# Side-chain preferences of an antibody against a Pseudomonas Cro/CI family regulator

The binder covers a patch of helices and loops on a Pseudomonas Cro/CI family transcriptional regulator, where arginines and polar amides lie beside a proline and a tryptophan. It is an antibody Fv, numbered sequentially along each chain. All structures and effects on binding are computed estimates, untested by experiment.

Target sequence: MPGKERPIDQVVRLAGGQAELARRCNTSQPRIWQCINRNQRVPADLVIPFEKAVMGEVTRHQLRPDLYPVETTEAPSE

Starting design: VH: QVQLVQSGAEVKKPGASVKVSCKASGYTFTDYYMHWVRQAPGQGLEWMGEIDAGDGETNYNEKFNTRVTMTRDTSTSTVYMELSSLRSEDTAVYYCVLMFLGEDDSLSSYWGQGTTVTVSS VL: DIQLTQSPSFLSASVGDRVTITCSASTSSRSFEWYQQKPGKAPKLLIYTASNLQSGVPSRFSGSGSGTEFTLTISSLQPEDFATYYCHQLYINLGTFGQGTKLEIK

Co-folded model of the target and the binder:
Amino acid sequence: MPGKERPIDQVVRLAGGQAELARRCNTSQPRIWQCINRNQRVPADLVIPFEKAVMGEVTRHQLRPDLYPVETTEAPSE
Amino acid sequence: QVQLVQSGAEVKKPGASVKVSCKASGYTFTDYYMHWVRQAPGQGLEWMGEIDAGDGETNYNEKFNTRVTMTRDTSTSTVYMELSSLRSEDTAVYYCVLMFLGEDDSLSSYWGQGTTVTVSS
Amino acid sequence: DIQLTQSPSFLSASVGDRVTITCSASTSSRSFEWYQQKPGKAPKLLIYTASNLQSGVPSRFSGSGSGTEFTLTISSLQPEDFATYYCHQLYINLGTFGQGTKLEIK
Repeated sequence: MPGKERPIDQVVRLAGGQAELARRCNTSQPRIWQCINRNQRVPADLVIPFEKAVMGEVTRHQLRPDLYPVETTEAPSE
Repeated sequence: QVQLVQSGAEVKKPGASVKVSCKASGYTFTDYYMHWVRQAPGQGLEWMGEIDAGDGETNYNEKFNTRVTMTRDTSTSTVYMELSSLRSEDTAVYYCVLMFLGEDDSLSSYWGQGTTVTVSS
Repeated sequence: DIQLTQSPSFLSASVGDRVTITCSASTSSRSFEWYQQKPGKAPKLLIYTASNLQSGVPSRFSGSGSGTEFTLTISSLQPEDFATYYCHQLYINLGTFGQGTKLEIK
């Protein structure tokens, strides 16, 4: 599979760069830089903001599957 | 301007616990991980783990995973490292370490002054 | 487990010599550093991201390498370069230091 991109790289690209992602998520570039350059897990408090920043194109389940596992049973919506 | 100031030296008996503090200043505390590194006398540097000062999540070296706990207090900009079930081989200098990102994407490291922990019967 | 193996563990050289210290990693990482430590002092960062000199570090120090093989070179050894040198790889789940290279000046 050529060019497999990490979820964090997708989020940064879709948001238009680290600085813009930081602005959309009310956070700082150092927090994002560490995810990219230190193979750091996305901080728990940034998972939902990142998902929202890219309109759900990259989901919480992709960013932190340990915190947001994909549900295999139909959730009650009623 | 970045400054890391650690708590003072400790003498402990085997089986006890020690809690070392590291007070940070001169930067946005919650933007960075704080790392802990120790060095036994005459030995090399050993990475113990890290804590995200922003959300409190930790990653520990497997060697210490069952004995180490790292916490932080954002109101005082202070990180704590607690090591339990102390053994004589835990005698070392313990450092808190910050890897600071400058505006030009350069990294700098800042080390606390070190805390000597001596474990002896 | 990340393993960093430095070679050599001990090196004795004369002022003016070119010295080379190597570090072999079991895992590739973008975060790769070289530190210098003198007795009684905390380590000092020399090189970050494999090849970038920290501000204030003399140009006789250089770093190179990628993937799993990295080298620190001192092009003309000076008396103040007597120290122990550590390679370091730091990622969220796995941080590690090499065992160190003690450099003595003859």

Each round modifies the parent, the best design so far.

## Round 1

Swapping heavy-chain Tyr32 to Met and Asn59 to Ile is predicted to make binding far worse. The original residues rest against target Pro30 and hydrogen-bond to target Arg41, respectively. The variant has no reliable placement, so neither swap can be singled out.

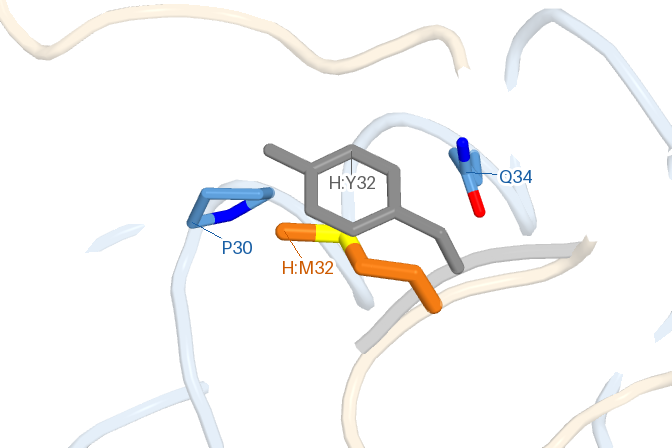
Heavy-chain Tyr32 to Met, with the old side chain gray, the new one orange, and target Pro30 and Gln34 blue. Here and below, any dashes link polar atoms that lie close in one sampled model; the discussion ignores those that don't recur across predictions.

## Round 2

With heavy-chain Leu101 to Val and light-chain Leu90 to Gly, predicted affinity falls sharply. The first leucine covers target Pro30 and Trp33, the second target Arg38. Shorter residues plausibly lose this packing, although their contacts are uncertain.

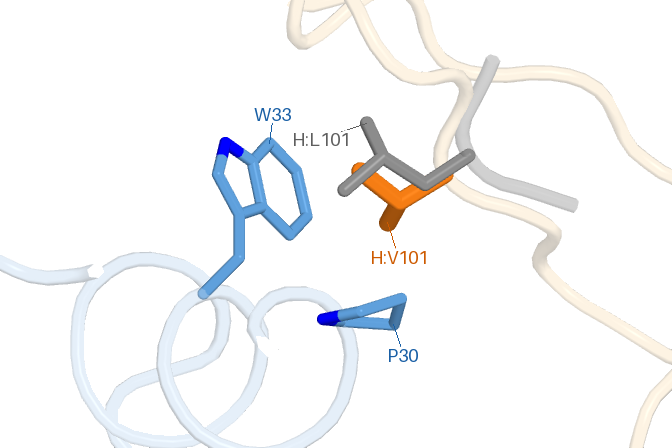
Heavy-chain Leu101 to Val, beside target Pro30 and Trp33.

## Round 3

After swapping heavy-chain Asp52 to Arg and Leu101 to Ile, modelled affinity is much lower. No dependable pose emerges. Replacing the salt-bridge partner of target Arg31 with a positive charge may cause repulsion, while isoleucine may fit differently against target Pro30 and Trp33.

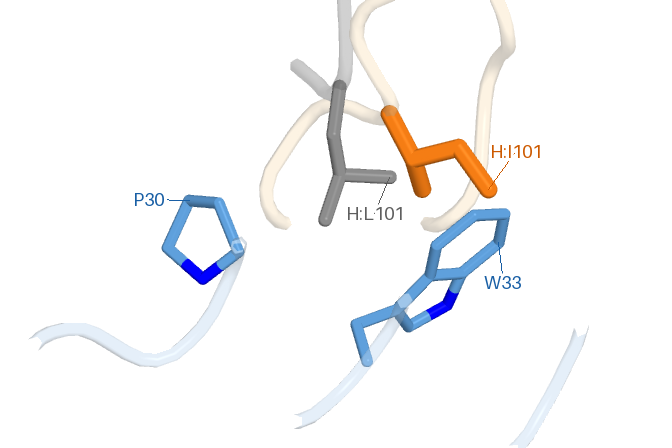
Heavy-chain Leu101 to Ile, overlaid on the parent's pose near target Pro30 and Trp33.

## Round 4

There is reason to expect that heavy-chain Leu101 to Phe with light-chain Arg30 to Ser makes binding much weaker. The ring may crowd the leucine's site. Losing arginine removes a like charge near target Arg6, but also a hydrogen-bond donor to target Asn37. The new arrangement is unresolved.

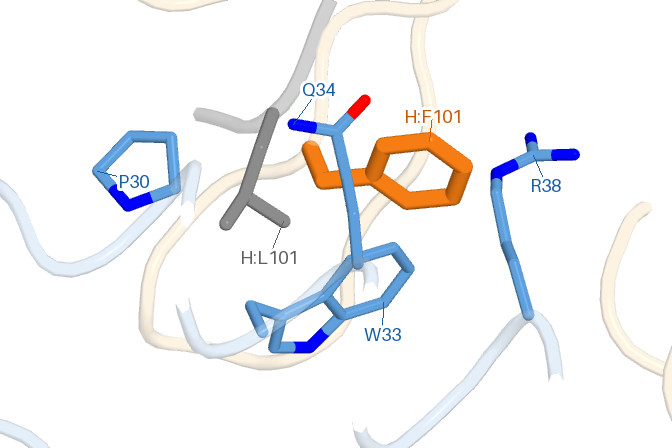
Heavy-chain Leu101 to Phe, overlaid on the parent's pose near target Pro30, Trp33, Gln34 and Arg38.

## Round 5

If light-chain Leu90 goes to Trp and Asn93 to Glu, the binder is expected to bind far worse. Leucine lies against target Arg38, while asparagine only grazes target Arg41. Tryptophan may be too bulky, but no trustworthy structure confirms this.

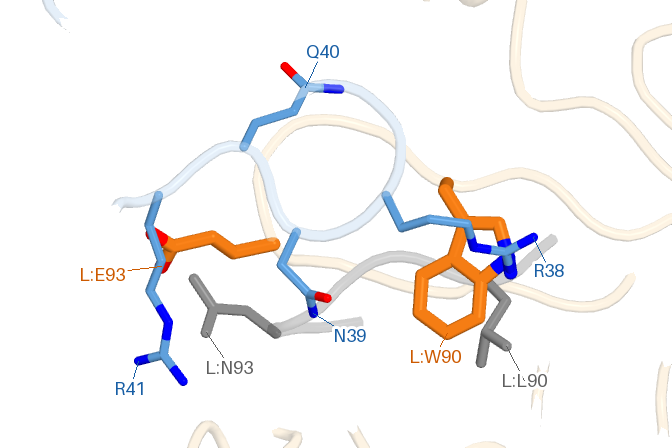
Light-chain Asn93 to Glu and Leu90 to Trp, along target Arg38 through Arg41.

## Round 6

For heavy-chain Tyr32 to His and Thr58 to Ile, computed affinity drops steeply. Histidine may poorly reproduce tyrosine's packing against target Pro30, whereas threonine scarcely reaches target Arg41. The variant cannot be positioned with confidence.

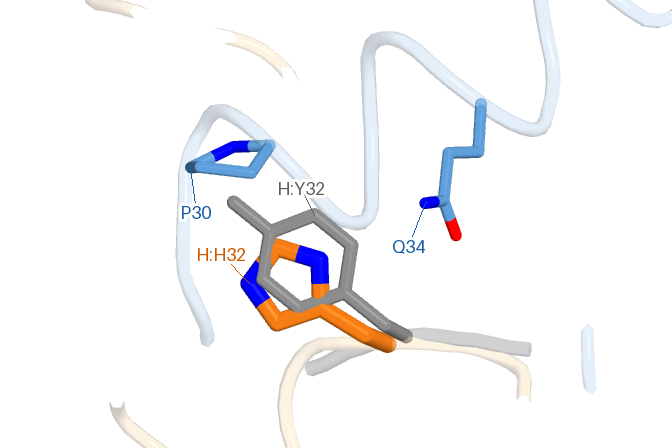
Heavy-chain Tyr32 to His, beside target Pro30 and Gln34.

## Round 7

After heavy-chain Asp31 to Gln and light-chain Tyr91 to Arg, predicted affinity is far lower. Aspartate hydrogen-bonds to target Ser28, and tyrosine brushes target Asn39. New contacts are unclear, but a more positive binder may suit this arginine-rich surface poorly.

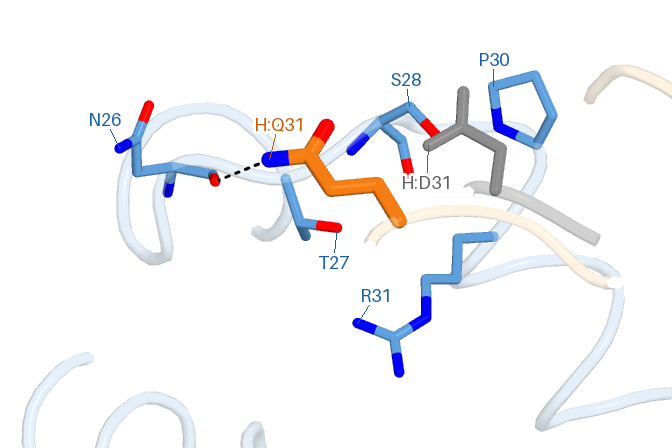
Heavy-chain Asp31 to Gln, near target Ser28, Pro30 and Arg31.

## Round 8

Heavy-chain Gly54 to Tyr with light-chain Ser31 to Arg is expected to weaken binding greatly. Glycine sits at the edge of target Arg31, and serine hydrogen-bonds to target Arg38. Crowding and charge repulsion could explain why no convincing complex forms.

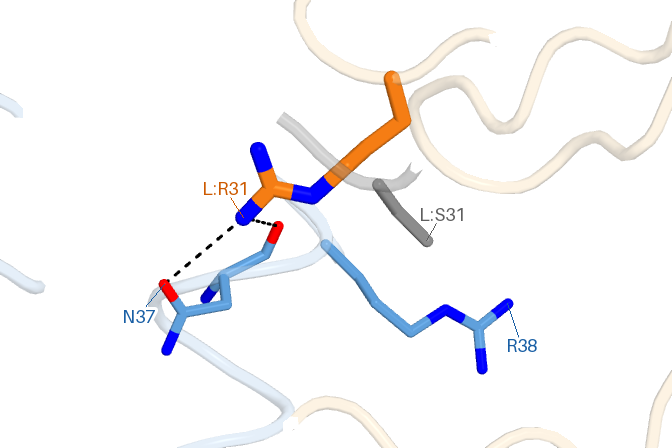
Light-chain Ser31 to Arg, beside target Asn37 and Arg38.

## Round 9

If heavy-chain Leu101 and light-chain Leu90 both go to Trp, predicted binding is far worse. The pose is again uncertain. The leucine sites against target Pro30, Trp33 and Arg38 may lack room for such large rings.

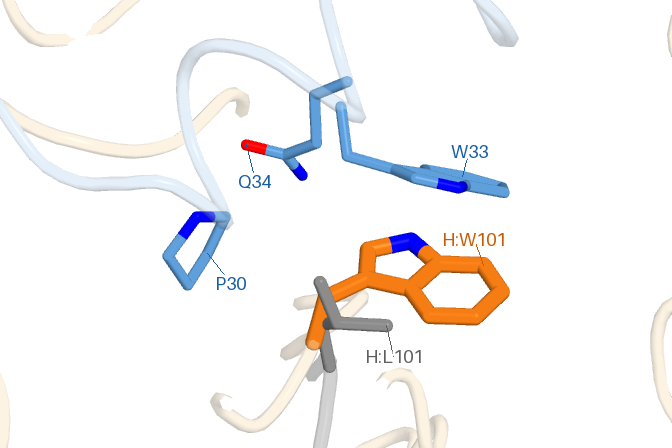
Heavy-chain Leu101 to Trp, near target Pro30, Trp33 and Gln34.

## Round 10

With heavy-chain Phe100 to Thr and light-chain Ile92 to Asp, predicted affinity rises. Where isoleucine leaned on target Asn39 and Gln40, aspartate forms a salt bridge with target Arg41 and a backbone hydrogen bond with target Asn39. Its neighbours gain contacts along this loop, although heavy-chain Leu101 leaves target Pro30.

Neither residue at heavy-chain position 100 touches the target steadily, so charge pairing is a plausible explanation, but an indirect effect of threonine remains possible. Both swaps carry forward.

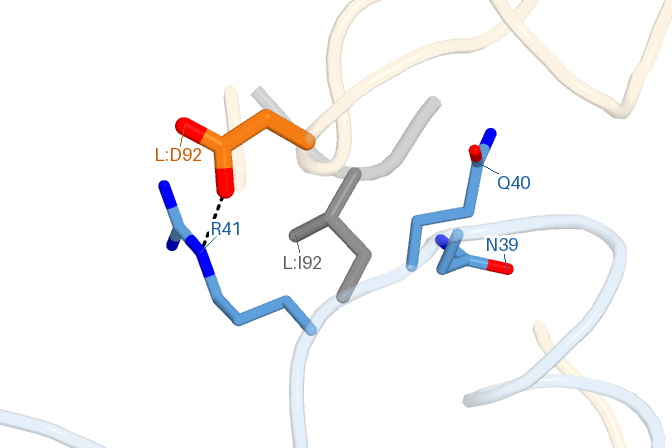
Light-chain Ile92 to Asp near target Asn39, Gln40 and Arg41, with the old binder overlaid on the new pose.

## Round 11

After heavy-chain Gly54 to Ala and light-chain Leu90 to Glu, modelled affinity is higher. Alanine's methyl group adds packing against target Arg31. Glutamate trades leucine's contacts with target Arg38, Asn39 and Gln40 for a salt bridge to that arginine, suggesting that the site rewards an opposite charge. Heavy-chain Asp105 also meets target Trp33, while heavy-chain Met99 leaves target Arg38. Either swap may contribute, and both enter the parent.

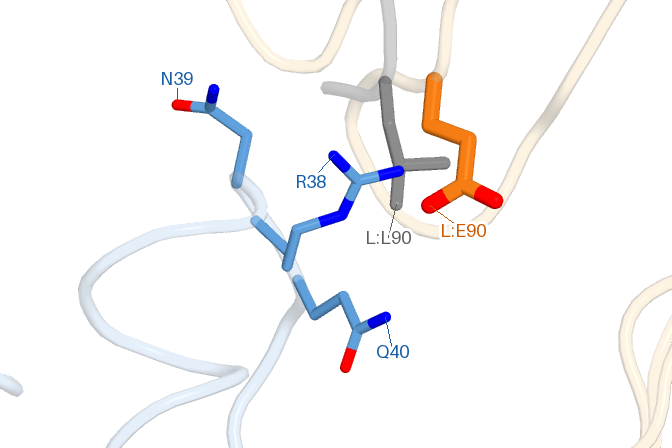
Light-chain Leu90 to Glu, beside target Arg38, Asn39 and Gln40.

## Round 12

Light-chain Ser29 to Gly and Ser31 to Asn are together expected to make binding much weaker. Both serines lose their hydrogen bonds to target Asn39. Asparagine still lies against target Arg38, but bonds to the target backbone at Asn37 instead of Arg38. Small hydroxyl-bearing side chains appear better matched to this loop.

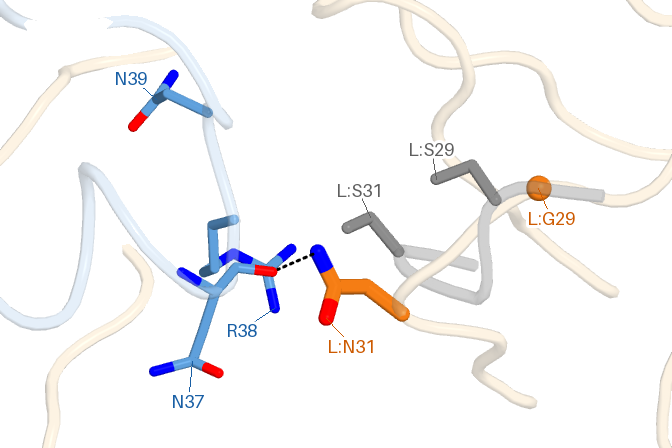
Light-chain Ser31 to Asn and Ser29 to Gly, near target Asn37, Arg38 and Asn39.

## Round 13

If heavy-chain Tyr33 goes to Arg and Asp55 to Asn, the binder is predicted to bind better. Arginine replaces packing against target Gln40 with a hydrogen bond. Asparagine still touches and hydrogen-bonds to target Asp45, and its neutral amide presumably relieves repulsion between two acids. Hydrogen bonds are lost from that position to target Ala44 and from light-chain Asn93 to target Arg41. Both swaps are kept.

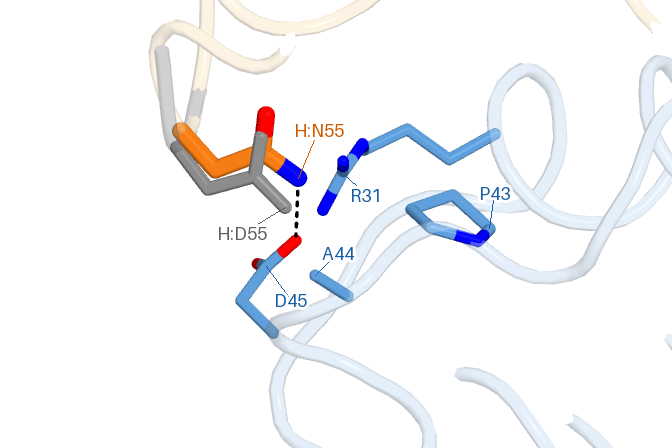
Heavy-chain Asp55 to Asn, near target Arg31, Pro43, Ala44 and Asp45.

## Round 14

For heavy-chain Leu107 to Tyr with light-chain Asn93 to Ile, computed affinity falls. Tyrosine keeps contact with target Arg38 but loses target Trp33. Isoleucine retains target Gln40 but gives up packing and hydrogen bonding at target Arg41. The binder shifts, and light-chain Ser29 and Ser31 each lose a hydrogen bond.

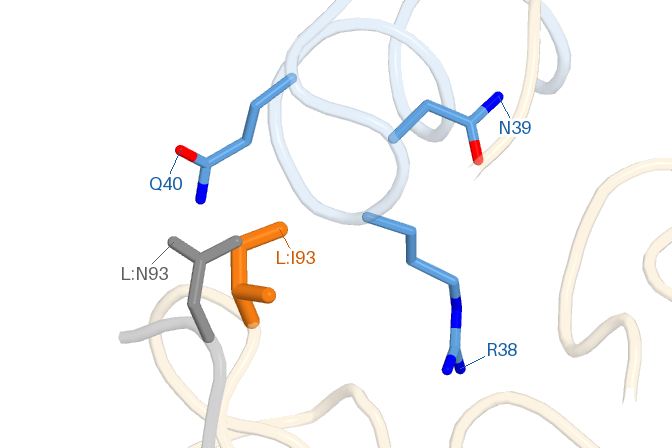
Light-chain Asn93 to Ile near target Arg38, Asn39 and Gln40, with the old binder overlaid on the new pose.

## Round 15

After heavy-chain Leu107 to Tyr and light-chain Asp92 to Pro, predicted affinity is much lower. Tyrosine again loses target Trp33, and the binder sits differently. Proline, lacking both a charge and a backbone NH, retains none of aspartate's bonds to target Asn39 and Arg41, which may explain the steeper decline.

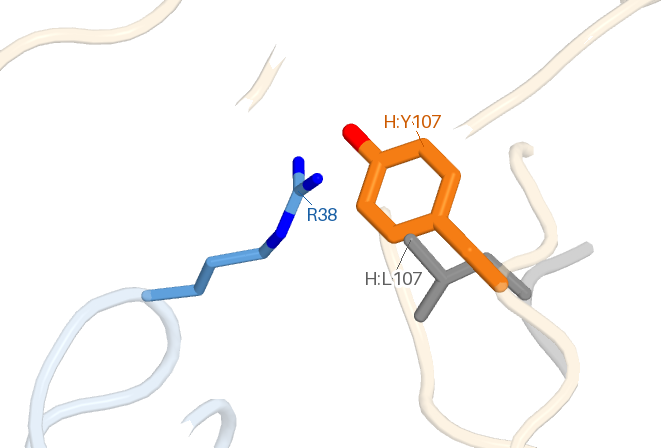
Heavy-chain Leu107 to Tyr near target Arg38, with the old binder overlaid on the new pose.

## Round 16

Heavy-chain Tyr32 to Phe with Arg33 to Tyr is expected to leave binding about the same. Phenylalanine preserves packing against target Pro30 and Gln34, suggesting the hydroxyl is dispensable. The restored tyrosine rests against target Gln40 in place of arginine's hydrogen bond. Unless the swaps offset each other, either contact seems adequate. The parent stays unchanged.

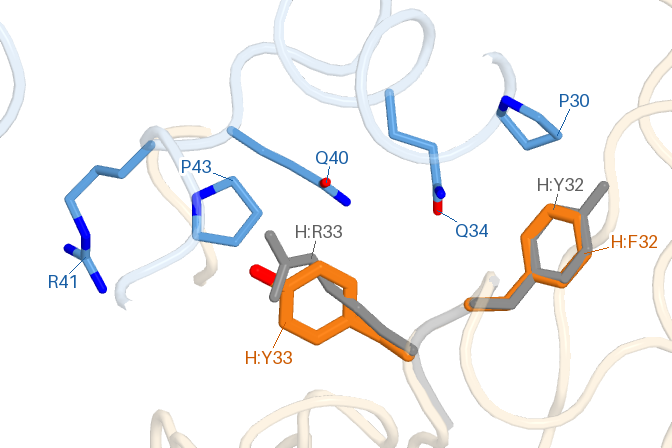
Heavy-chain Arg33 to Tyr and Tyr32 to Phe, near target Pro30, Gln34 and Gln40.

## Round 17

If heavy-chain Asp31 goes to Glu and Glu57 to Gly, modelled binding is far worse. The longer acid keeps hydrogen bonds to target Ser28 and Gln34 but leaves target Pro30. Glycine forfeits a salt bridge to target Arg64 and a hydrogen bond to the backbone of target Ala44, plausibly the greater cost. Heavy-chain Arg33 also approaches the like charge of target Arg38.

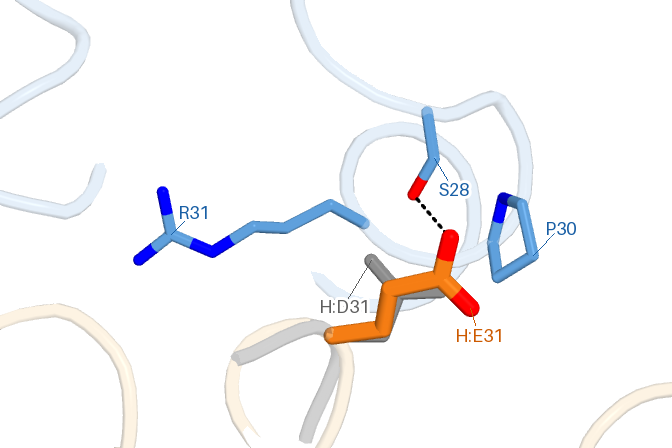
Heavy-chain Asp31 to Glu, beside target Ser28, Pro30 and Arg31.

## Round 18

With light-chain Arg30 to Gly and Glu90 to Leu, predicted affinity falls sharply. Arginine and glycine both merely skim the target. Leucine restores packing against target Arg38 and Asn39 but sacrifices the salt bridge to the former and a hydrogen bond to target Gln40. This supports the value of the acid, although glycine could also loosen its own loop.

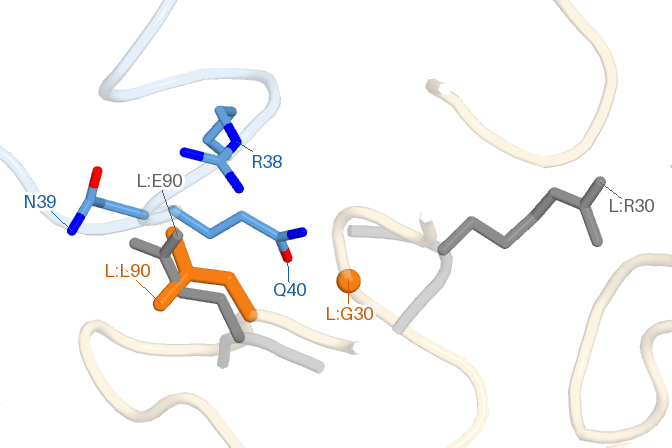
Light-chain Glu90 to Leu and Arg30 to Gly, near target Arg38, Asn39 and Gln40.

## What the predictions favor

The best design comes from round 13 and is predicted to bind far better than the start, with a confidently modelled interface. It carries heavy-chain Tyr33 to Arg, Gly54 to Ala, Asp55 to Asn and Phe100 to Thr, plus light-chain Leu90 to Glu and Ile92 to Asp.

Final design: VH: QVQLVQSGAEVKKPGASVKVSCKASGYTFTDYRMHWVRQAPGQGLEWMGEIDAANGETNYNEKFNTRVTMTRDTSTSTVYMELSSLRSEDTAVYYCVLMTLGEDDSLSSYWGQGTTVTVSS VL: DIQLTQSPSFLSASVGDRVTITCSASTSSRSFEWYQQKPGKAPKLLIYTASNLQSGVPSRFSGSGSGTEFTLTISSLQPEDFATYYCHQEYDNLGTFGQGTKLEIK

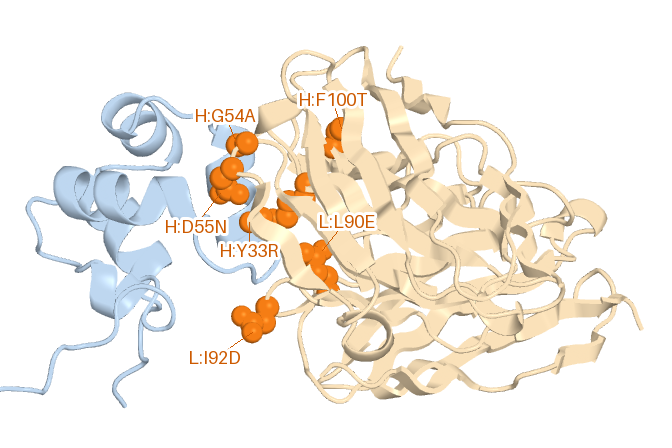
The final complex, with the target pale blue, the binder pale orange, and side chains that differ from the start as orange spheres.

Because every round pairs two swaps, individual preferences remain inferences. The predictions chiefly favor acids facing the target's arginines: light-chain Glu90 and Asp92 at target Arg38 and Arg41, and heavy-chain Asp52 and Glu57 at target Arg31 and Arg64. Beside target Asp45, they favor a neutral amide at heavy-chain position 55.

Around target Pro30 and Trp33, they favor Tyr or Phe at heavy-chain position 32 and leucines at heavy-chain positions 101 and 107. The target loop from Arg38 to Arg41 appears to want compact hydrogen-bonding partners, namely light-chain Ser29, Ser31 and Asn93. The changes to avoid are removing the paired acids, reshaping those leucines, and replacing the small polar contacts with glycine or bulkier side chains.